Mutating an antibody against a Tetrahymena dynein light chain

The target, a dynein light chain from Tetrahymena thermophila, has this sequence: MSKEPAQQSAGKKPTIKLADMPEDMQQDAQSITLSAIEKYTNERDIAYQIKREFERKYLGNWHCVVGKQFSSYVTHEEGYFVQLSKGPLQILLFRC

The binder is an antibody Fv that starts as: VH: EVQLVESGAEVVKPGASVKMSCKASGYTFKHYAMHWIKQTPGQGLEWIGAISSYDDLTSYTQKFKVKATLTSDKSSSTAYMQLSSLTSEDSAVYFCARDEFFGEEDSVYWGQGTSVTVSS VL: DIVMTQSPASLTVSLGQRATISCRASKSLGGYGDKLLHWYQQRPGQPPKLLIYLISNRASGVPARFNGSGSGTDFTLNIHPVEEEDAATYYCQHRHSSPITFGSGTKLEIK

Computed backbone of the complex, before any changes:
Amino acid sequence: MSKEPAQQSAGKKPTIKLADMPEDMQQDAQSITLSAIEKYTNERDIAYQIKREFERKYLGNWHCVVGKQFSSYVTHEEGYFVQLSKGPLQILLFRC
Amino acid sequence: EVQLVESGAEVVKPGASVKMSCKASGYTFKHYAMHWIKQTPGQGLEWIGAISSYDDLTSYTQKFKVKATLTSDKSSSTAYMQLSSLTSEDSAVYFCARDEFFGEEDSVYWGQGTSVTVSS
Amino acid sequence: DIVMTQSPASLTVSLGQRATISCRASKSLGGYGDKLLHWYQQRPGQPPKLLIYLISNRASGVPARFNGSGSGTDFTLNIHPVEEEDAATYYCQHRHSSPITFGSGTKLEIK
């Protein structure tokens, strides 16, 4: 039985650090995050782009935090939470 | 290539209901919301609402919350809108539309429109 | 709901001249810097097409004669020089919050 993430082909894909999210949506989070980091260097712009893309695709109220070092404690809808890393950046994305 | 193909024109009587469809192709249906827009000569374009194809979460303009019901079917890649208790004010062209982040810019794909005529 | 007030309702412009279309939002469209204000072009018998997104960015394939601008609550679409194929109805739209709303439209005719 295979449980591999959708990112098998990309060496630069953000790493899933923690997830309560279906695998296909996790893959989407990785792709959108990578695209945002490639387009923007400002952490706020990266966060906004990720949030905007998720709200456009899935609707609902999404929240995104991007930074190099932070702690968080949040409430989220079951199945709509992921934490990613890409190099020095940590990305928190969730719906509530 | 993304395509949205809407069901054919409808001529219906006042008080009836109508259900129209928007068949999507060229992309992974469940990963994109579907929007519905009403167009009339007097009102222009009005956003009715949207549905997430992933989990069926919906959002409506208040005016349409009772009038319209949005549903989707992942297995057929088809979004639906049902309009109830039809009156002459519901005669319009109804579009489905999907947002897209295409390369470095936004884009929107539209269906061709479904004409609904409510007449006695 | 954010009301989008668009003016004029129609205008007629000579070929090669400037068309100016205004759109006013009932409240500011920005939070963290982005203004989710878009313009659509609709030719007769066709669905609308995205023309300008995020106030001033031209969608793919849109000629340089289309220019969007604005800030706060006031936004403008300029078409210069106007060409025959620009005869259409133009709508502004916000996506700042739910519900999404459109301006009432501006019909551009070429004389």
């Amino acid at each position: 039985m295979s449980k591999e993430p959708a990112q098998q082909s990309a060496g630069k894909k953000p790493t899933i650090k923690l997830a309560d999210m279906p695998e296909d949506m996790q893959q989407d989070a990785q792709s959108i995050t990578l695209s945002a980091i490639e387009k923007y260097t400002n952490e706020r712009d990266i966060a906004y782009q990720i949030k905007r893309e998720f709200e456009r695709k899935y609707l609902g109220n999404w929240h995104c935090v991007v930074g190099k070092q932070f702690s968080s404690y949040v409430t989220h809808e079951e199945g709509y939470f992921v934490q990613l890393s890409k190099g020095p950046l940590q990305i928190l994305l969730f719906r509530c | 290539e993304v395509q949205l193909v809407e069901s054919g024109a409808e001529v219906v009587k006042p008080g009836a209901s109508v259900k129209m469809s928007c068949k999507a192709s060229g992309y992974t249906f469940k990963h994109y919301a579907m929007h519905w827009i009403k167009q009339t000569p007097g009102q222009g374009l009005e956003w009715i609402g949207a549905i997430s194809s992933y989990d069926d979460l919906t959002s409506y303009t208040q005016k349409f919350k009772v009038k319209a019901t949005l549903t989707s079917d992942k297995s057929s890649s088809t979004a639906y809108m049902q309009l109830s208790s039809l009156t002459s004010e519901d005669s319009a062209v109804y579009f489905c539309a999907r947002d897209e982040f295409f390369g470095e810019e936004d884009s929107v794909y539209w269906g061709q429109g479904t004409s609904v005529t409510v007449s006695s | 709901d954010i009301v989008m007030t668009q003016s004029p309702a129609s205008l007629t412009v000579s070929l090669g001249q400037r068309a100016t279309i205004s759109c006013r939002a009932s409240k500011s469209l920005g939070g963290y810097g982005d203004k989710l204000l878009h313009w659509y072009q609709q030719r007769p018998g066709q669905p609308p097409k995205l023309l300008i997104y995020l106030i001033s960015n031209r969608a793919s394939g849109v000629p340089a004669r289309f220019n969007g601008s604005g800030s706060g609550t006031d936004f403008t679409l300029n078409i210069h020089p106007v060409e025959e194929e620009d005869a259409a109805t133009y709508y502004c739209q916000h996506r700042h919050s739910s519900p999404i709303t459109f301006g009432s439209g501006t019909k551009l005719e070429i004389k």

The site is mostly helical. The antibody's heavy-chain loops meet target D24, the stretch from E53 to L59, and Y80 and R95, while its light-chain loops touch target R44 and R52. Numbering runs sequentially along each chain. All structures and outcomes here are computed predictions, with no experimental test behind them. Each variant is made from and compared with the working design, the best so far.

Is the variant with heavy-chain Y to S at position 32 and Y to F at position 54 an improvement? No, it is predicted to be a large step backward. S32 hardly reaches target K57, which Y32 rested against. F54 keeps contact with target P22, M25 and Y58 but lacks tyrosine's hydroxyl and loses the hydrogen bond to D24. Heavy-chain K30 and H31 also let go of D24. Either mutation could be responsible.

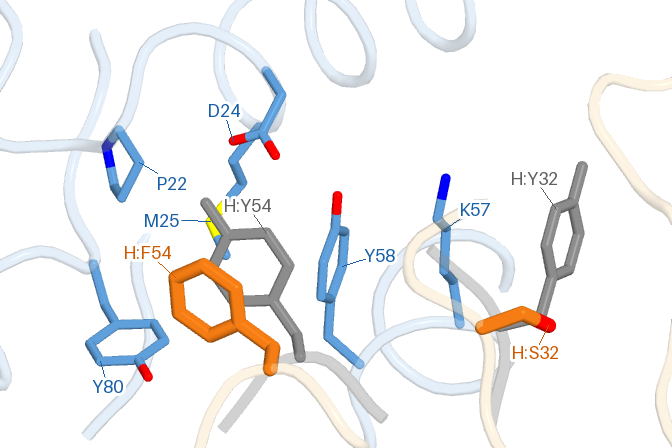
Heavy-chain Y to S at position 32 and Y to F at position 54 near target D24, K57 and Y58, with old side chains gray, new ones orange and target residues blue. Only one of the repeated predictions is pictured each time, with dashes for its possible hydrogen bonds; the text goes by what most predictions agree on, which may be fewer bonds.

What impact does heavy-chain Y to E at position 54 have on binding strength? Predicted strength falls sharply. Y54 lies against target P22, D24, M25 and Y58 and hydrogen-bonds to D24, whereas the variant has no reliable pose. A carboxylate probably suits neither the nonpolar surface nor the neighbouring aspartate.

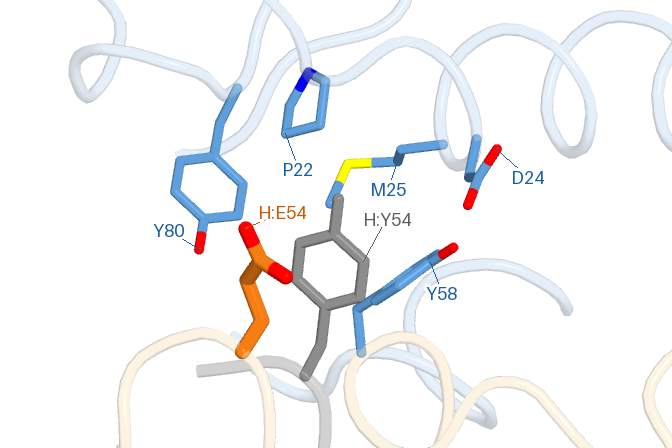
Heavy-chain Y to E at position 54, with target P22, D24, M25 and Y58.

Is binding stronger or weaker with heavy-chain D to W at position 99? Much weaker, in the model. D99 forms a salt bridge with target R56, which tryptophan only grazes. Added bulk appears to be no substitute for the charge pair.

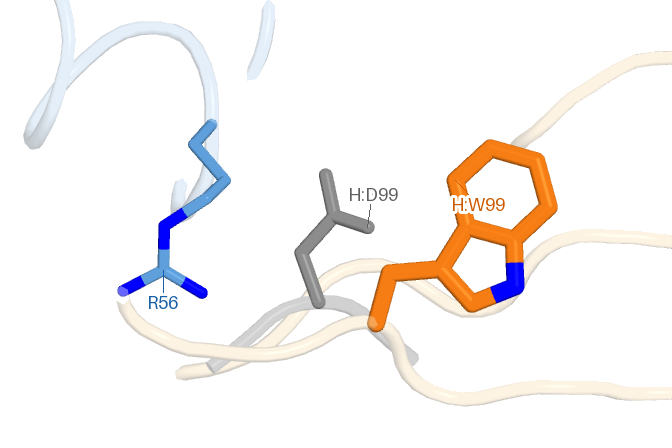
Heavy-chain D to W at position 99, with target R56.

What would you expect heavy-chain K to T at position 30 to do to binding? It is expected to weaken it greatly. K30 makes a salt bridge with target D24, and with threonine the complex cannot be placed confidently. A short, neutral side chain presumably cannot replace lysine's reach and charge.

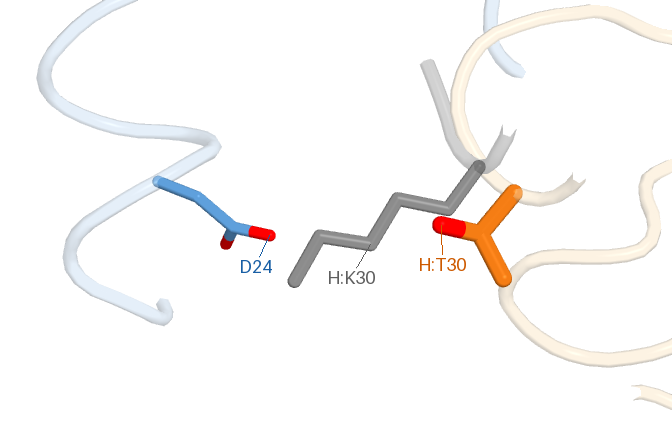
Heavy-chain K to T at position 30, with target D24.

How does heavy-chain Y to S at position 32, on its own, affect recognition of the target? Predicted recognition suffers badly. Close contact with target K57 goes, along with heavy-chain A33's backbone hydrogen bond to K57 and H31's contacts with target D24 and Y58. The ring may therefore position the whole loop. This mutation suffices for a large loss, leaving the effect of the earlier F54 unresolved.

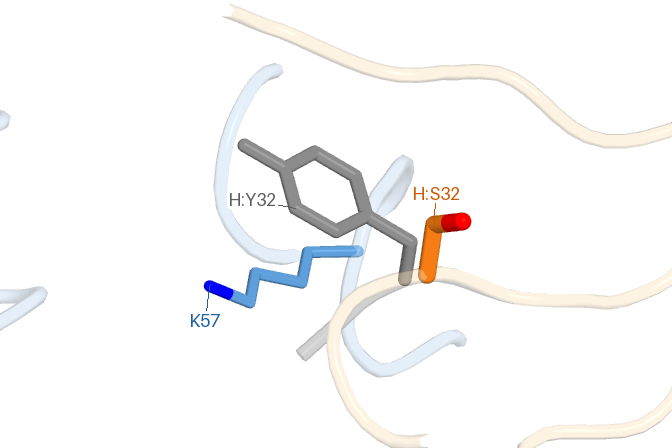
Heavy-chain Y to S at position 32, with target K57.

If heavy-chain Y to I at position 54 and light-chain L to F at position 54 were the only differences, would binding stay the same? No, it is predicted to drop steeply. Heavy-chain Y54 sat among target P22, D24, M25 and Y58, and light-chain L54 against target R52. The variant gives no trustworthy pose, so the loss cannot be divided between them.

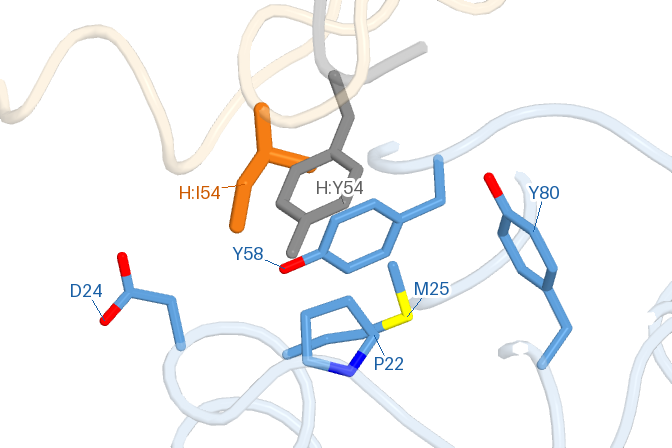
Heavy-chain Y to I at position 54, with target P22, D24, M25 and Y58.

Do heavy-chain Y to F at position 32 and S to R at position 52 improve on the working design? No, the prediction is far worse, and the pose is uncertain. Y32 rested on target K57, while little S52 fitted against Y58 and L59 and hydrogen-bonded to the Y58 backbone. Arginine may be too large there, but neither mutation is isolated.

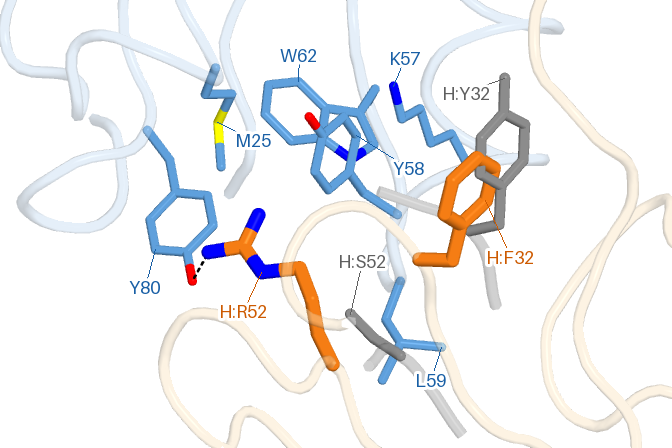
Heavy-chain Y to F at position 32 and S to R at position 52, with target K57, Y58 and L59.

What is the impact of heavy-chain E to G at position 100? Computed binding strength increases. E100 only brushed target R56, whereas G100 hydrogen-bonds to it through the backbone. Glycine's flexibility plausibly lets the loop settle closer. This mutation joins the working design.

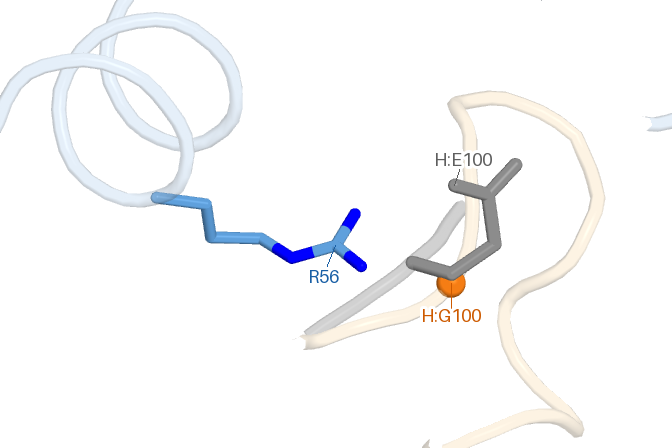
Heavy-chain E to G at position 100, with target R56.

Stronger or weaker: how does the variant with heavy-chain F to D at position 101 and light-chain Y to I at position 32 bind? Stronger, by prediction. In the working design F101 lies against target E4, while D101 only skims E53 and R56. Light-chain I32 keeps tyrosine's contact with target R44 but drops Y48. These contacts do not explain the gain, and neither mutation can take sole credit. Both are carried forward.

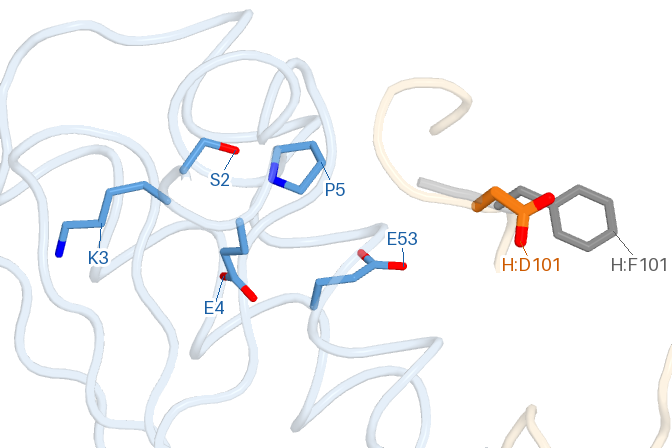
Heavy-chain F to D at position 101, with target E4 and E53.

What should heavy-chain H to K at position 31 and Y to H at position 54 do to binding? They are predicted to weaken it severely. K31 gains a salt bridge with target D28 but gives up histidine's contact with D24 and hydrogen bond to Y58. H54 retains target M25 and Y58 but loses P22 and D24. Heavy-chain Y32 also leaves target K57, and light-chain D34 loses hydrogen bonds to target Y48 and Q49. The new charge pair apparently cannot compensate.

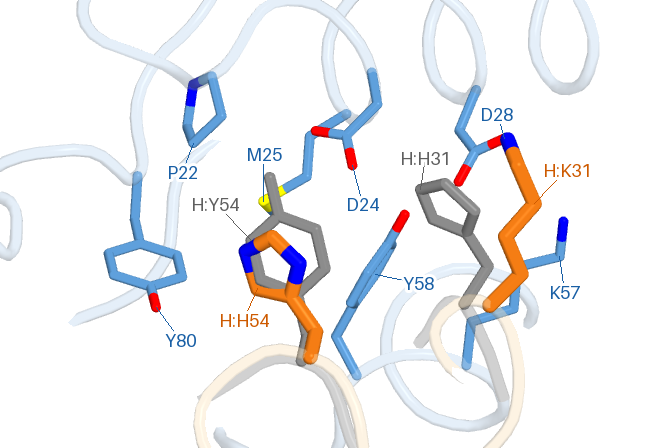
Heavy-chain H to K at position 31 and Y to H at position 54, with target D24, M25, D28 and Y58.

How well is the target recognised with heavy-chain Y to W at position 32? Modelled recognition looks essentially the same. Tryptophan keeps the contact with target K57 and adds R56, while light-chain D34 loses its hydrogen bond to target Q49. Unlike serine, another large ring seems able to do tyrosine's job. The working design keeps Y32.

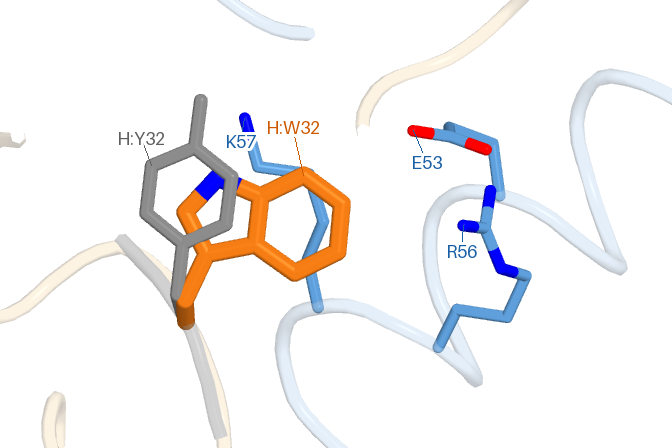
Heavy-chain Y to W at position 32, with target R56 and K57.

Would binding remain the same with heavy-chain E to K at position 104 and light-chain R to D at position 95? Yes, the prediction is about level. Position 104 has no stable target contact either way. Light-chain D95 makes a new salt bridge with target R52, and heavy-chain E105 with target R56. However, heavy-chain Y32 leaves target K57, and light-chain D34 loses its hydrogen bonds to target Y48 and Q49. Gains and losses may cancel, and neither mutation is kept.

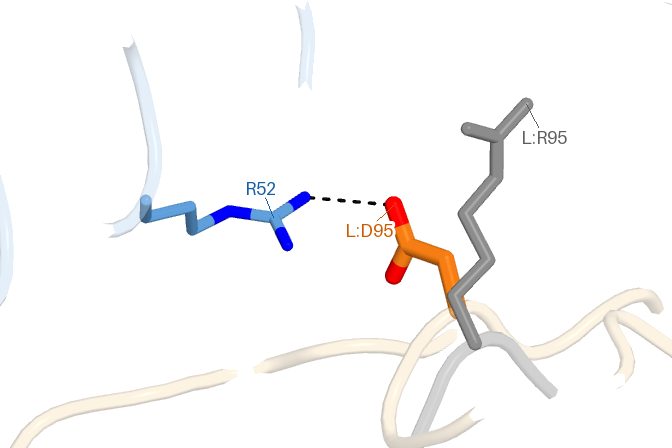
Light-chain R to D at position 95, with target R52.

Is the variant with heavy-chain F to I at position 102 and light-chain L to Y at position 36 an improvement? No, it is a predicted step backward. F102 nestles against target S35, A36, Q49 and E53, with a backbone hydrogen bond to E53; isoleucine meets target I32 instead. Light-chain Y36 keeps target R52 and adds Y48, but light-chain D34 loses Y48 and Q49. Heavy-chain G103 and E105 gain polar bonds, though E105 also nears the like-charged target E53. Losing the ring may matter, but the causes are entangled.

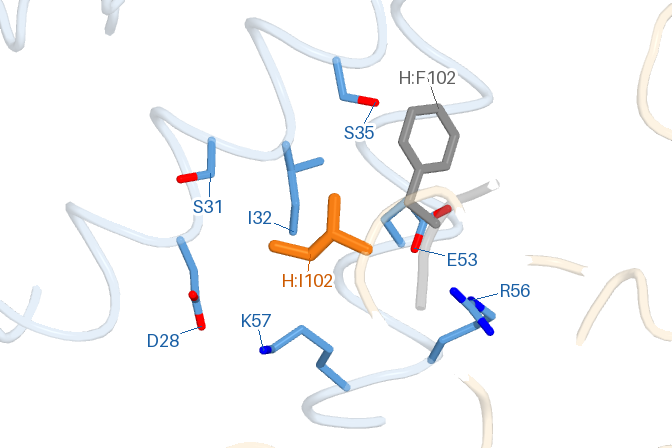
Heavy-chain F to I at position 102, with target I32, S35 and E53.

What impact does heavy-chain Y to H at position 54 have alone? Predicted binding strength decreases greatly. Histidine touches target M25, Y58 and Y80 and hydrogen-bonds to Y80, but abandons P22 and D24. The smaller ring seemingly cannot span the patch that tyrosine covers.

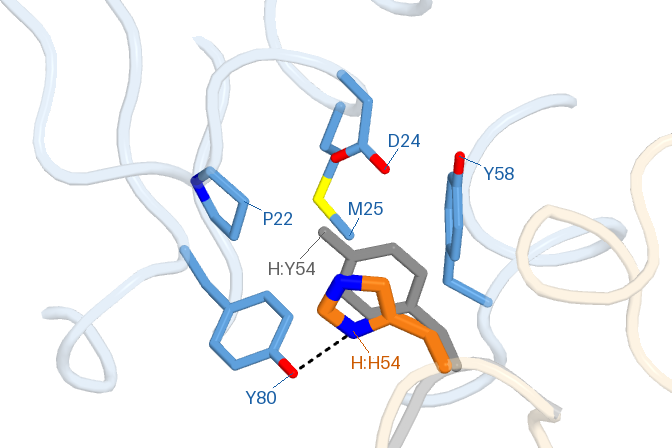
Heavy-chain Y to H at position 54, with target P22, D24, M25, Y58 and Y80.

Does light-chain G to K at position 31 make binding stronger or weaker? Neither; it is computed to be about equal. Neither residue touches the target consistently, so the added charge probably has no partner. The working design is unchanged.

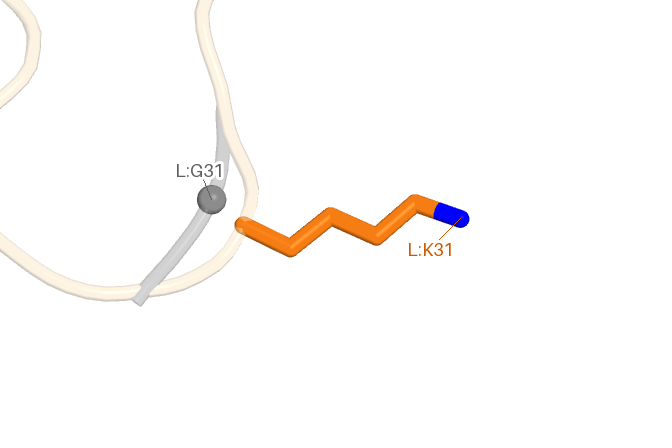
Light-chain G to K at position 31, with no target residue close enough to show.

What would you expect from heavy-chain L to H at position 57 and D to T at position 101? Probably weaker binding, according to the model. H57 keeps leucine's contact with target L59 and adds G60 and R95, while T101, like aspartate, scarcely meets target E53 and R56. Heavy-chain H31 shifts from target D24 and Y58 to K57, which heavy-chain Y32 leaves, and heavy-chain E105 approaches target E53. These shifts may outweigh the added contact, though which mutation drives them is unclear.

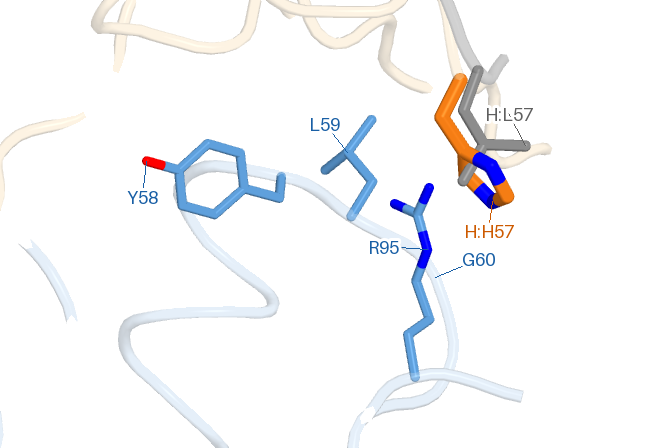
Heavy-chain L to H at position 57, with target L59, G60 and R95.

How does light-chain I to F at position 32 affect recognition? It is predicted to stay essentially unchanged. Both side chains rest against target R44, suggesting that either nonpolar shape serves. The working design retains isoleucine.

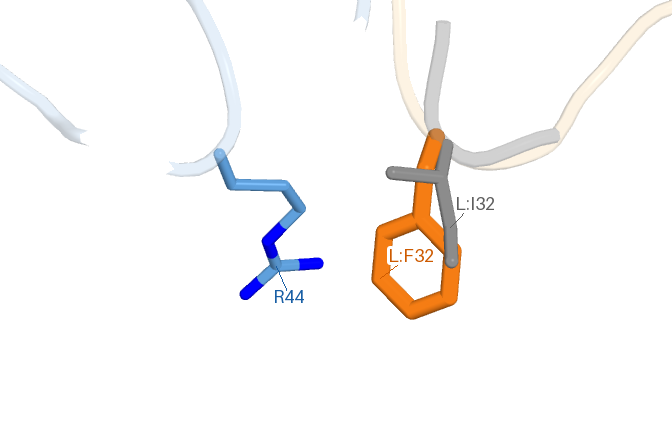
Light-chain I to F at position 32, with target R44.

If heavy-chain Y to N at position 54 were the only difference, would binding remain the same? No, it is expected to decrease. Asparagine touches target Y58 and hydrogen-bonds to Y80 but loses P22, D24 and M25, and light-chain D34 slips off target Y48. As with histidine, a bond to Y80 seems not to replace tyrosine's contacts. The contacts do not explain why asparagine costs less than histidine.

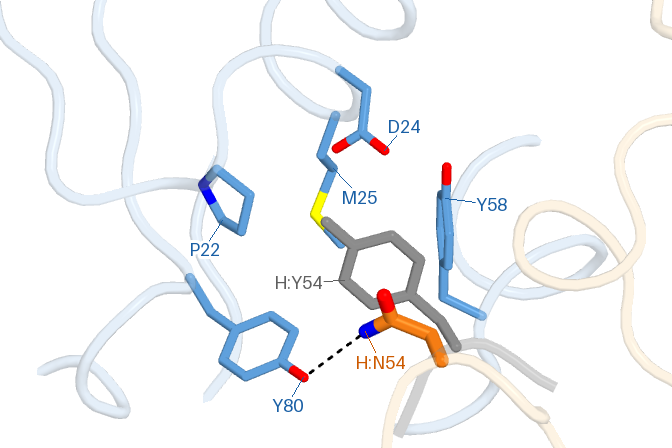
Heavy-chain Y to N at position 54, with target P22, D24, M25, Y58 and Y80.

The best design overall carries heavy-chain E to G at position 100, heavy-chain F to D at position 101 and light-chain Y to I at position 32. It is predicted to bind far better than the start, with a confidently modelled interface.

Its sequence is: VH: EVQLVESGAEVVKPGASVKMSCKASGYTFKHYAMHWIKQTPGQGLEWIGAISSYDDLTSYTQKFKVKATLTSDKSSSTAYMQLSSLTSEDSAVYFCARDGDFGEEDSVYWGQGTSVTVSS VL: DIVMTQSPASLTVSLGQRATISCRASKSLGGIGDKLLHWYQQRPGQPPKLLIYLISNRASGVPARFNGSGSGTDFTLNIHPVEEEDAATYYCQHRHSSPITFGSGTKLEIK

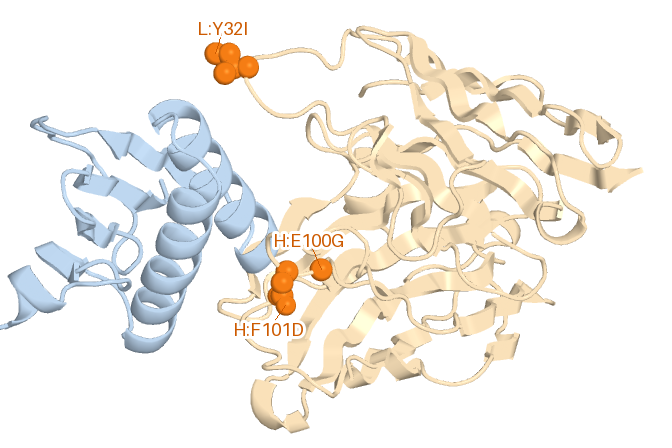
The whole final complex, with the target pale blue, the binder pale orange and the side chains that differ from the start as orange spheres.

The predictions favor a heavy chain with tyrosine at 54 to cover target P22, M25 and Y58 and bond to D24, and a large aromatic at 32 against target K57. They favor opposite charges, heavy-chain K30 for target D24 and heavy-chain D99 for target R56, with glycine at heavy-chain 100 offering its backbone to R56. Heavy-chain D101 and light-chain I32 are favored as a pair, and phenylalanine serves equally at the latter position.

With less direct evidence, the predictions also favor keeping heavy-chain H31 by target D24 and Y58, a small residue at heavy-chain 52, heavy-chain F102 against the helices, and light-chain D34 by target Y48, Q49 and R52. They argue against smaller or acidic residues at heavy-chain 54, serine at heavy-chain 32, breaking the salt bridges to target D24 and R56, and adding contacts at the expense of established ones.